The starting design was an antibody Fv against an anti-sigma factor antagonist from bacteria of the Terrabacteria group. Every structure and binding outcome described here came from computer modeling, and none was measured.

Target sequence: MEVIQSIVQNVNVVRLAGDLDGNTAPGVQAQIMTLTSPNVKMILDMSGVSFMSSAGLRMLLVMYRTIMSQSGKVVLVGLSEDIRDTMLMTGFLDFFTYLETLDDGLKTFSL

Starting design: VH: EVQLVESGGGLVQPGRSLKLSCLASGSTSHIYGMKWIRQAPGKGLEWVASISGSGSKTYYADTVKGRFTISRDNARNTLYLQMTSLRSEDTALYYCAAKYHSPDGPIGDFWGPGTVVTVSS VL: EIVLTQSPTTMAASPGEKVTLNCLASSSVFFITWYQQKSGASPKLWIYGTSNRASGVPNRFSGSGSGTSYSLAISSMEAEDVATYYCLHTDFDAKKTFGAGTKLELK

Modelled complex:
Amino acid sequence: MEVIQSIVQNVNVVRLAGDLDGNTAPGVQAQIMTLTSPNVKMILDMSGVSFMSSAGLRMLLVMYRTIMSQSGKVVLVGLSEDIRDTMLMTGFLDFFTYLETLDDGLKTFSL
Amino acid sequence: EVQLVESGGGLVQPGRSLKLSCLASGSTSHIYGMKWIRQAPGKGLEWVASISGSGSKTYYADTVKGRFTISRDNARNTLYLQMTSLRSEDTALYYCAAKYHSPDGPIGDFWGPGTVVTVSS
Amino acid sequence: EIVLTQSPTTMAASPGEKVTLNCLASSSVFFITWYQQKSGASPKLWIYGTSNRASGVPNRFSGSGSGTSYSLAISSMEAEDVATYYCLHTDFDAKKTFGAGTKLELK
């Protein structure tokens, strides 16, 4: 599991690559938390994630709550069909602004 | 618009089997997760089972685990519930419900009118 | 295992009154979903993610809460709001639990 961060015009683009499960989620959460700040603008690019467990889903919700508590905004892009299905079945995708591509996500921030 | 129609309900004896179907029609390309929810006469809603959009993941209430099997045939836009070892407490109106999702679409779900299952001696 | 306790079991309100329906979880939950069910009809998604109205839900409805305590409020009761309202919890393994419902009637 890798966490690759870049900045596009004040938007934190965070790309995840690998499996998001009980072994990897704590490390991913720790890295993402270092990137949060008041009013943060974040795109979480999940295009490199082929598998996500309930532990991964819990991590995404903790991240969401942290960002929202600091008046930030987070957009998800690049979900696989299986992960999108899982997030829809749990109702958790409804919390997120979800878009198909990174370019679409950047447009959400008027970029 | 999506429409869901359940069928296959009926009167059966305890210990017998029944298979419910739910046919989806209309704008079905954005239907993802589907589920069965039941309501006993004069009672509240109870979740029974859920299945992912692809059909690869299934989830069951503890009260039905091991007895009921949820499945779907996406080519026919049909959801199934195979019920075995039926008990009187399985008597209910069984609803089919579908999660609809489009990137710019409204947030909502669709429900059928339900099919009645009565388990009685 | 989460238990949702809805109160009151039955409530009556006159047109124009403010209505508050409560949903208490047995332990802390992340969010609550609300469904409206009119007599003889299938349930409809009403509030998702604790506080977001589903499509077509009038602005007089609002959801709020956190931790164990959640509510659905109607700022001004209308006759069309007569229904049973269910709260729902979904856990991380996609298991779902409904409350027993609150029946809202006209006074």
């Amino acid at each position: 599991m890798e966490v690759i961060q870049s900045i596009v015009q004040n938007v934190n683009v965070v790309r995840l690559a690998g499996d998001l499960d009980g072994n990897t989620a704590p490390g991913v959460q720790a890295q993402i938390m270092t990137l949060t700040s008041p009013n943060v603008k974040m795109i979480l690019d999940m295009s490199g994630v082929s598998f996500m467990s309930s532990a991964g889903l819990r991590m995404l919700l903790v991240m969401y709550r942290t960002i929202m508590s600091q008046s930030g905004k987070v957009v998800l892009v690049g979900l696989s069909e299986d992960i999108r299905d899982t997030m829809l079945m749990t109702g958790f995708l409804d919390f997120f602004t979800y878009l198909e591509t990174l370019d679409d996500g950047l447009k959400t921030f008027s970029l | 618009e999506v429409q869901l129609v359940e069928s296959g309900g009926g009167l059966v004896q305890p210990g017998r089997s029944l298979k419910l179907s739910c046919l989806a029609s209309g704008s079905t390309s954005h239907i993802y997760g589907m589920k069965w929810i039941r309501q006993a006469p004069g009672k509240g809603l109870e979740w029974v089972a859920s299945i992912s959009g692809s059909g690869s993941k299934t989830y069951y209430a503890d009260t039905v685990k091991g007895r009921f099997t949820i499945s779907r045939d996406n080519a026919r836009n049909t959801l199934y519930l195979q019920m075995t070892s039926l008990r009187s407490e399985d008597t209910a109106l069984y609803y089919c419900a579908a999660k609809y999702h489009s990137p710019d679409g409204p947030i909502g779900d669709f429900w059928g009118p339900g099919t009645v299952v009565t388990v009685s001696s | 295992e989460i238990v949702l306790t809805q109160s009151p079991t039955t409530m009556a309100a006159s047109p124009g009154e403010k209505v508050t329906l409560n949903c208490l979880a047995s332990s802390s939950v992340f969010f609550i979903t609300w469904y409206q069910q009119k007599s003889g009809a299938s349930p409809k998604l009403w509030i998702y993610g604790t506080s977001n109205r589903a499509s077509g839900v009038p602005n007089r409805f609002s959801g709020s809460g956190s931790g164990t305590s959640y509510s659905l409020a109607i700022s001004s009761m209308e006759a069309e709001d007569v229904a049973t309202y269910y709260c729902l919890h979904t856990d991380f393994d996609a298991k779902k639990t409904f409350g027993a419902g609150t029946k809202l009637e006209l006074k």

Binder residues are labeled HC (heavy chain) or LC (light chain) and numbered sequentially along each chain; unlabeled residues belong to the target.

The Fv sat on a largely helical surface. HC CDR-H2 hydrogen bonded to D85 and T86, while HC Y59 covered M89. In CDR-H3, HC H101 lay against L88 and L93, and HC K99 formed a salt bridge with D94. LC F30, LC F31 and LC F92 spread over a patch that included L57, L61 and the target's F92 and F95. This design was the first template, the best-so-far sequence from which each mutant was made and against which it was judged.

The first mutant combined HC Y32W, HC S52N, LC F30I and LC D91E, and predicted affinity was about unchanged. HC N52 hydrogen bonded to D85, and LC I30 in CDR-L1 touched R58, L61 and F92. However, HC S54 and HC K57 lost their hydrogen bonds, so gains and losses may have canceled. The template stayed.

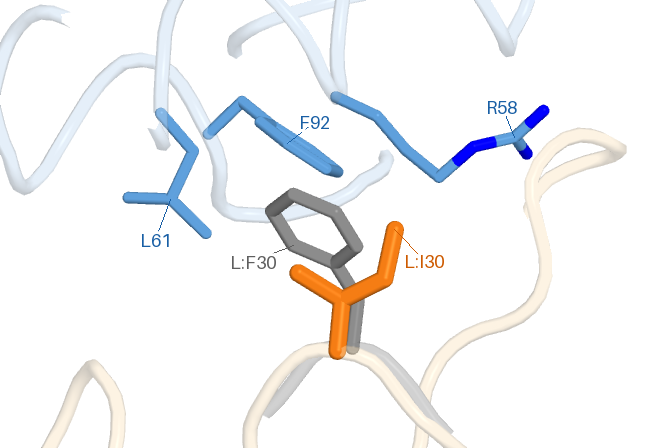
LC F30I near target R58, L61 and F92, with the old binder overlaid on the new pose, the old side chain gray, the new one orange and target residues blue. Dashes in these pictures mark polar contacts in a single prediction; the text counts only contacts that most of the models share.

HC H101Y, made alone, scored level with the template and was not kept. The tyrosine preserved the histidine's contacts with L88 and L93 and extended to Y98, but the extra reach brought no clear benefit.

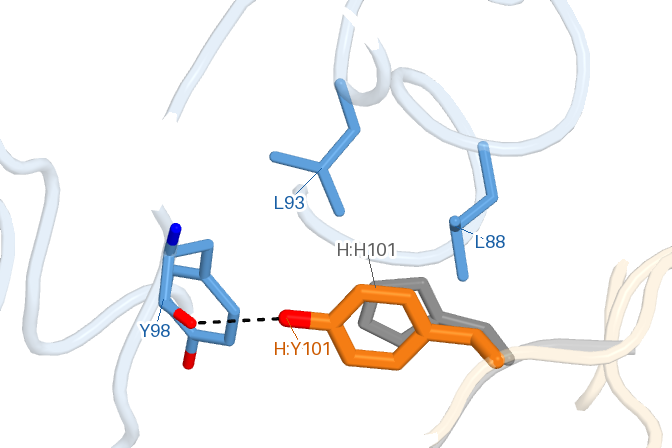
HC H101Y with target L88, L93 and Y98.

HC Y32W on its own was predicted to bind better. The larger ring in CDR-H1 still met R84 and L88 and now touched D85. Nearby, HC H101 gained a backbone hydrogen bond to R84 and contact with Y98, and HC P103 reached E100, suggesting that the tryptophan also helped seat CDR-H3. This mutant became the template.

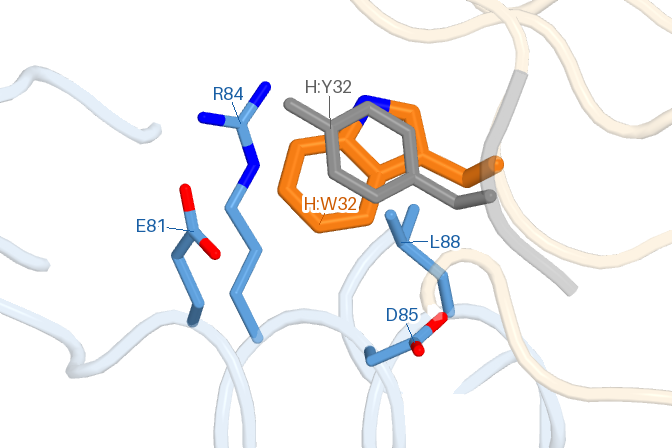
HC Y32W with target E81, R84, D85 and L88.

Combining HC K57R, HC H101Y, HC S102A and HC D104L left predicted binding much the same. HC R57 only grazed T86, where the lysine had hydrogen bonded, and CDR-H3 gave up its bonds to R84 and Y98. A new bond from HC S54 to D85 may have partly compensated. None of these substitutions was retained.

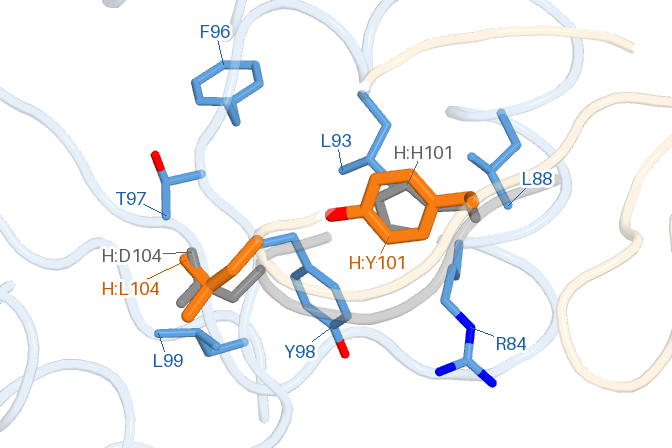
HC H101Y and HC D104L with target R84, L88, L93 and F96 through L99.

LC F31W was computed to be neutral, leaving the template in place. Like the phenylalanine, this CDR-L1 tryptophan rested on the target's F92 and F95, though it exchanged G91 for L61. The hydrophobic patch apparently accepted either aromatic ring.

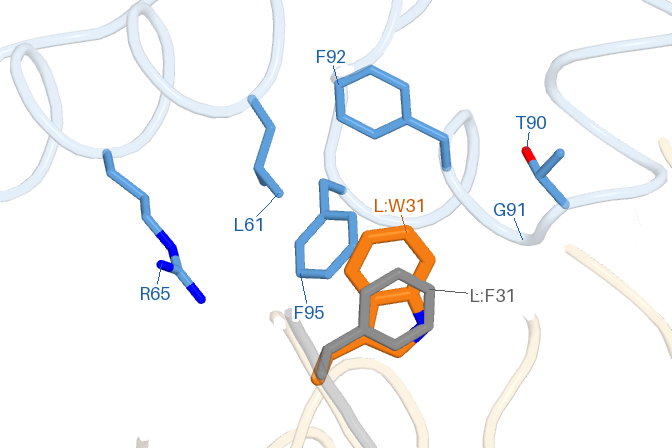
LC F31W with target L61, R65, T90, G91, F92 and F95.

With HC H101F and LC F31Q together, predicted affinity decreased sharply. HC F101 kept the nonpolar contacts but lost the histidine's hydrogen bonds to R84. LC Q31 left G91 and placed a polar amide against F92 and F95, plausibly a poor substitute for an aromatic ring. Either substitution could have contributed, and both were discarded.

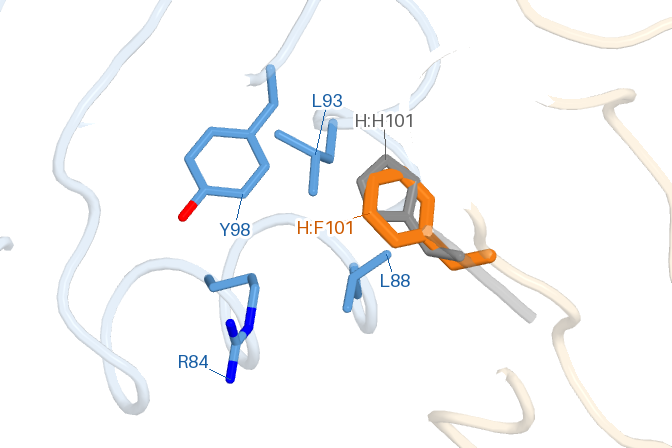
HC H101F with target R84, L88, L93 and Y98.

LC G49H, in CDR-L2, scored below the template and was dropped. The glycine had only brushed F95, whereas the histidine contacted D94 and F95 and hydrogen bonded to the G91 backbone. Yet HC H101 lost its bonds to R84, and HC P103 left E100. The added bulk may have shifted the Fv, showing how local gains can carry distant costs.

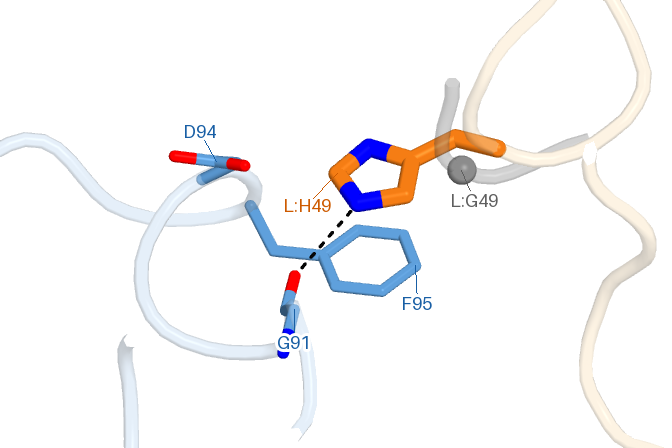
LC G49H with target G91, D94 and F95.

HC P103M was predicted to diminish binding. The CDR-H3 proline had lain against R84, Y98 and E100; methionine kept only E100, and HC H101 no longer bonded to R84. Proline restricts the backbone, so replacing it may have loosened the loop. The template was unchanged.

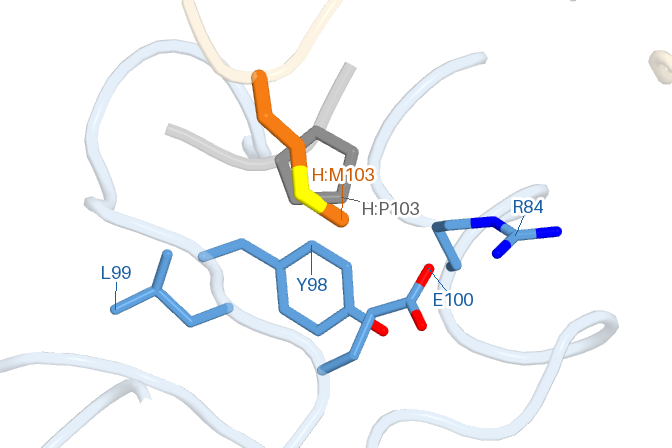
HC P103M with target R84, Y98, L99 and E100.

HC P103S was computed to be unfavorable and was also set aside. Serine touched L99 in place of the proline's partners, and the bonds from HC H101 to R84 again disappeared. That a long nonpolar side chain and a small polar one fared alike pointed to the proline's shape as the useful feature.

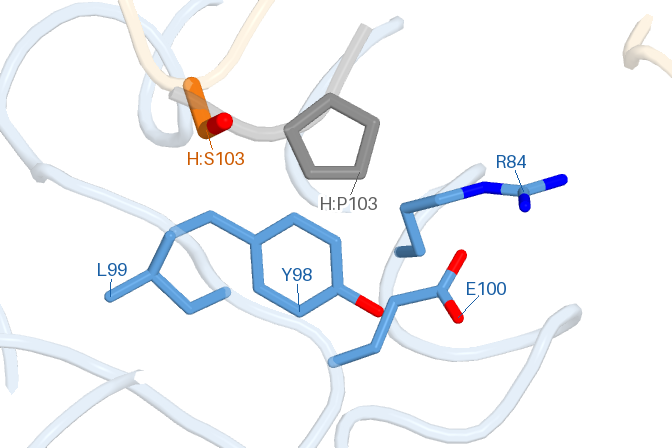
HC P103S with target R84, Y98, L99 and E100.

A mutant carrying HC K57L, HC H101Y, HC P103Q and LC F31S was predicted to bind far worse. HC L57 lost the hydrogen bond to T86, and HC Y101 bonded to the Y98 backbone but no longer covered L88 or L93. HC Q103 met only L99, and LC S31 only F95. Losing both the proline and the aromatic ring was a plausible cause, though neither was isolated here. The mutant was abandoned.

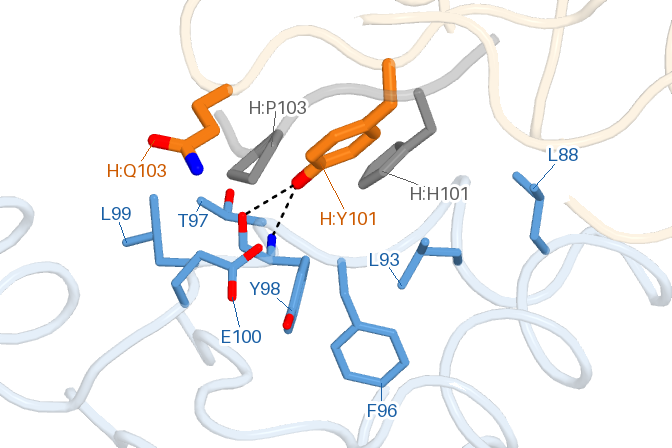
HC H101Y and HC P103Q with target L88, L93 and F96 through E100.

Pairing HC I31R with HC H101Y was predicted to boost binding. The CDR-H1 isoleucine had made no lasting contact, but arginine formed a salt bridge with E100, despite lying near the positively charged R84. HC Y101 traded the histidine's bonds to R84 for bonds to the F96 and Y98 backbone, while HC W32 lost its contacts with R84, D85 and L88. Tyrosine alone had been neutral on an earlier template, so the gain may have required the arginine or this particular combination. Both entered the template.

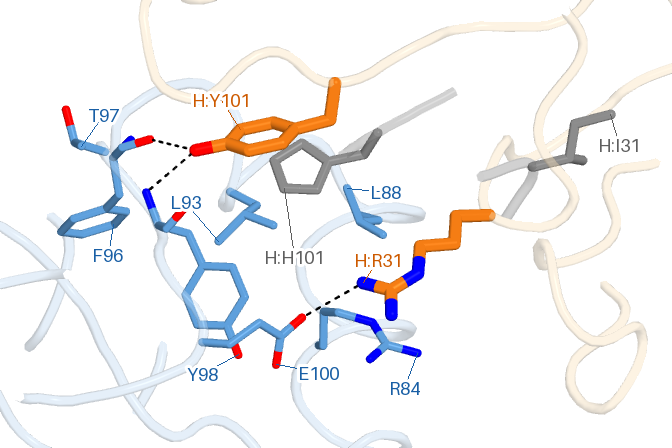
HC H101Y and HC I31R with target R84, L88, L93, F96, T97, Y98 and E100.

HC I107L with LC F31G scored far below the new template, and neither was kept. HC L107 in CDR-H3 touched D94 just as isoleucine had. LC G31, lacking a side chain, left G91 and F92 and scarcely reached F95, and HC Y101 lost its backbone partners. Uncovering the hydrophobic patch seemed the likelier cause.

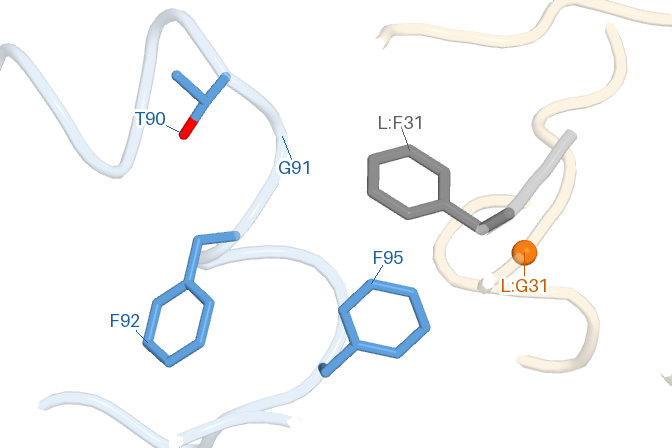
LC F31G with target T90, G91, F92 and F95.

Predicted affinity increased with HC G33V, HC K57M, LC T90S and LC F92E. In CDR-H1, valine fitted against D85, L88 and M89, where glycine had hardly made contact. HC M57 stayed beside D82 without the salt bridge the lysine had acquired. In CDR-L3, LC S90 added a hydrogen bond to the M89 backbone, and LC E92 kept contact with S54, L57 and the target's F92 while forming a salt bridge with R58. Filling a gap and matching a charge could both have helped, but the credit could not be divided. All four were carried forward.

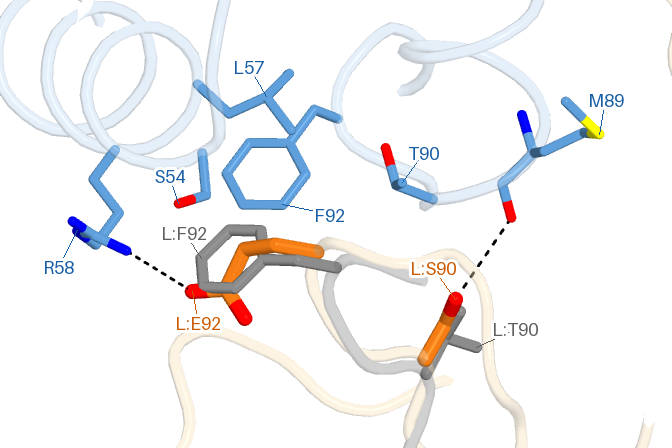
LC F92E and LC T90S with target S54, L57, R58, M89, T90 and F92.

Together, HC S50T, LC F30G, LC G49R and LC S90D were computed to be strongly unfavorable. HC T50 in CDR-H2 met M89 more closely, and LC R49 hydrogen bonded to Y64 and the D94 backbone. However, LC G30 lost contact with R58 and L61, LC D90 lost the bond to M89, and HC R31 exchanged E100 for E81. As with histidine, a large residue at LC 49 may have displaced other contacts. The template stood.

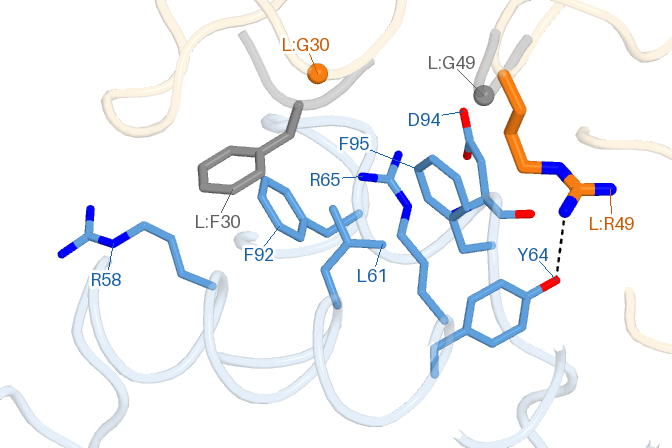
LC F30G and LC G49R with target R58, L61, Y64, R65, F92, D94 and F95.

The mutant with HC V33R, HC S54T, HC M57S and LC D91I was predicted to bind much worse and was rejected. Modeling produced no reliable arrangement of the complex, so contacts could not explain the result. Arginine may have been too large for the space valine occupied beside L88 and M89, but that remained conjecture.

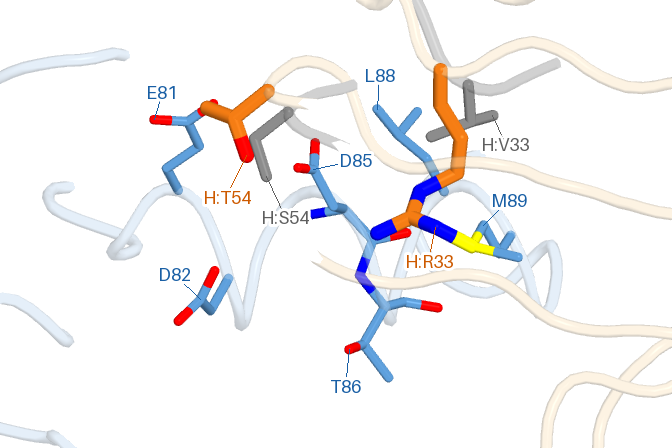
HC V33R and HC S54T with target E81, D82, D85, T86, L88 and M89.

The best design overall carried HC I31R, Y32W, G33V, K57M and H101Y, with LC T90S and F92E. It had a confidently modeled interface and was predicted to bind far better than the starting design.

Final design: VH: EVQLVESGGGLVQPGRSLKLSCLASGSTSHRWVMKWIRQAPGKGLEWVASISGSGSMTYYADTVKGRFTISRDNARNTLYLQMTSLRSEDTALYYCAAKYYSPDGPIGDFWGPGTVVTVSS VL: EIVLTQSPTTMAASPGEKVTLNCLASSSVFFITWYQQKSGASPKLWIYGTSNRASGVPNRFSGSGSGTSYSLAISSMEAEDVATYYCLHSDEDAKKTFGAGTKLELK

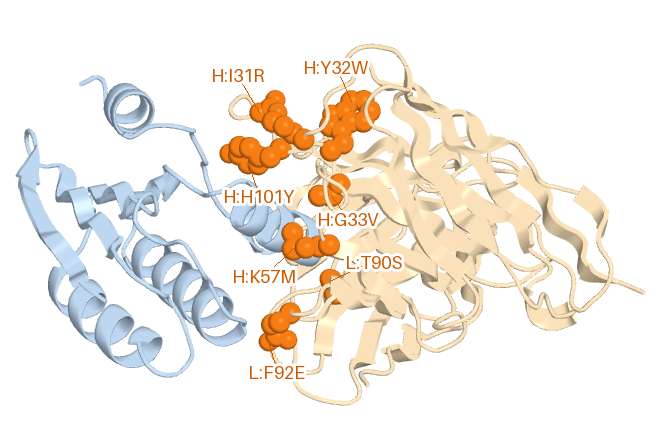
The whole final complex, with the target pale blue, the binder pale orange and side chains that differ from the start as orange spheres.

For this target, the predictions favored nonpolar cover over L88 and M89, supplied by HC V33 and HC Y59, and an aromatic at LC 31 over F92 and F95, with LC F30 alongside on L61. They favored complementary charges around that core: HC K99 for D94, HC R31 for E100 and LC E92 for R58. Exposed target backbone offered further anchors, for HC Y101 at F96 and Y98 and for LC S90 and LC K96 at M89. Several of these residues arrived in groups, so their individual worth remained uncertain. Tryptophan at HC 32 was the only substitution predicted to help alone, although its direct contacts later faded.

The predictions argued against replacing HC P103 or putting a bulky residue at LC 49. Every mutant with a small or polar residue at LC 31 also scored far below its template, though always alongside other changes. Overall, they favored adding contacts that left the hydrophobic core covered and CDR-H3 seated.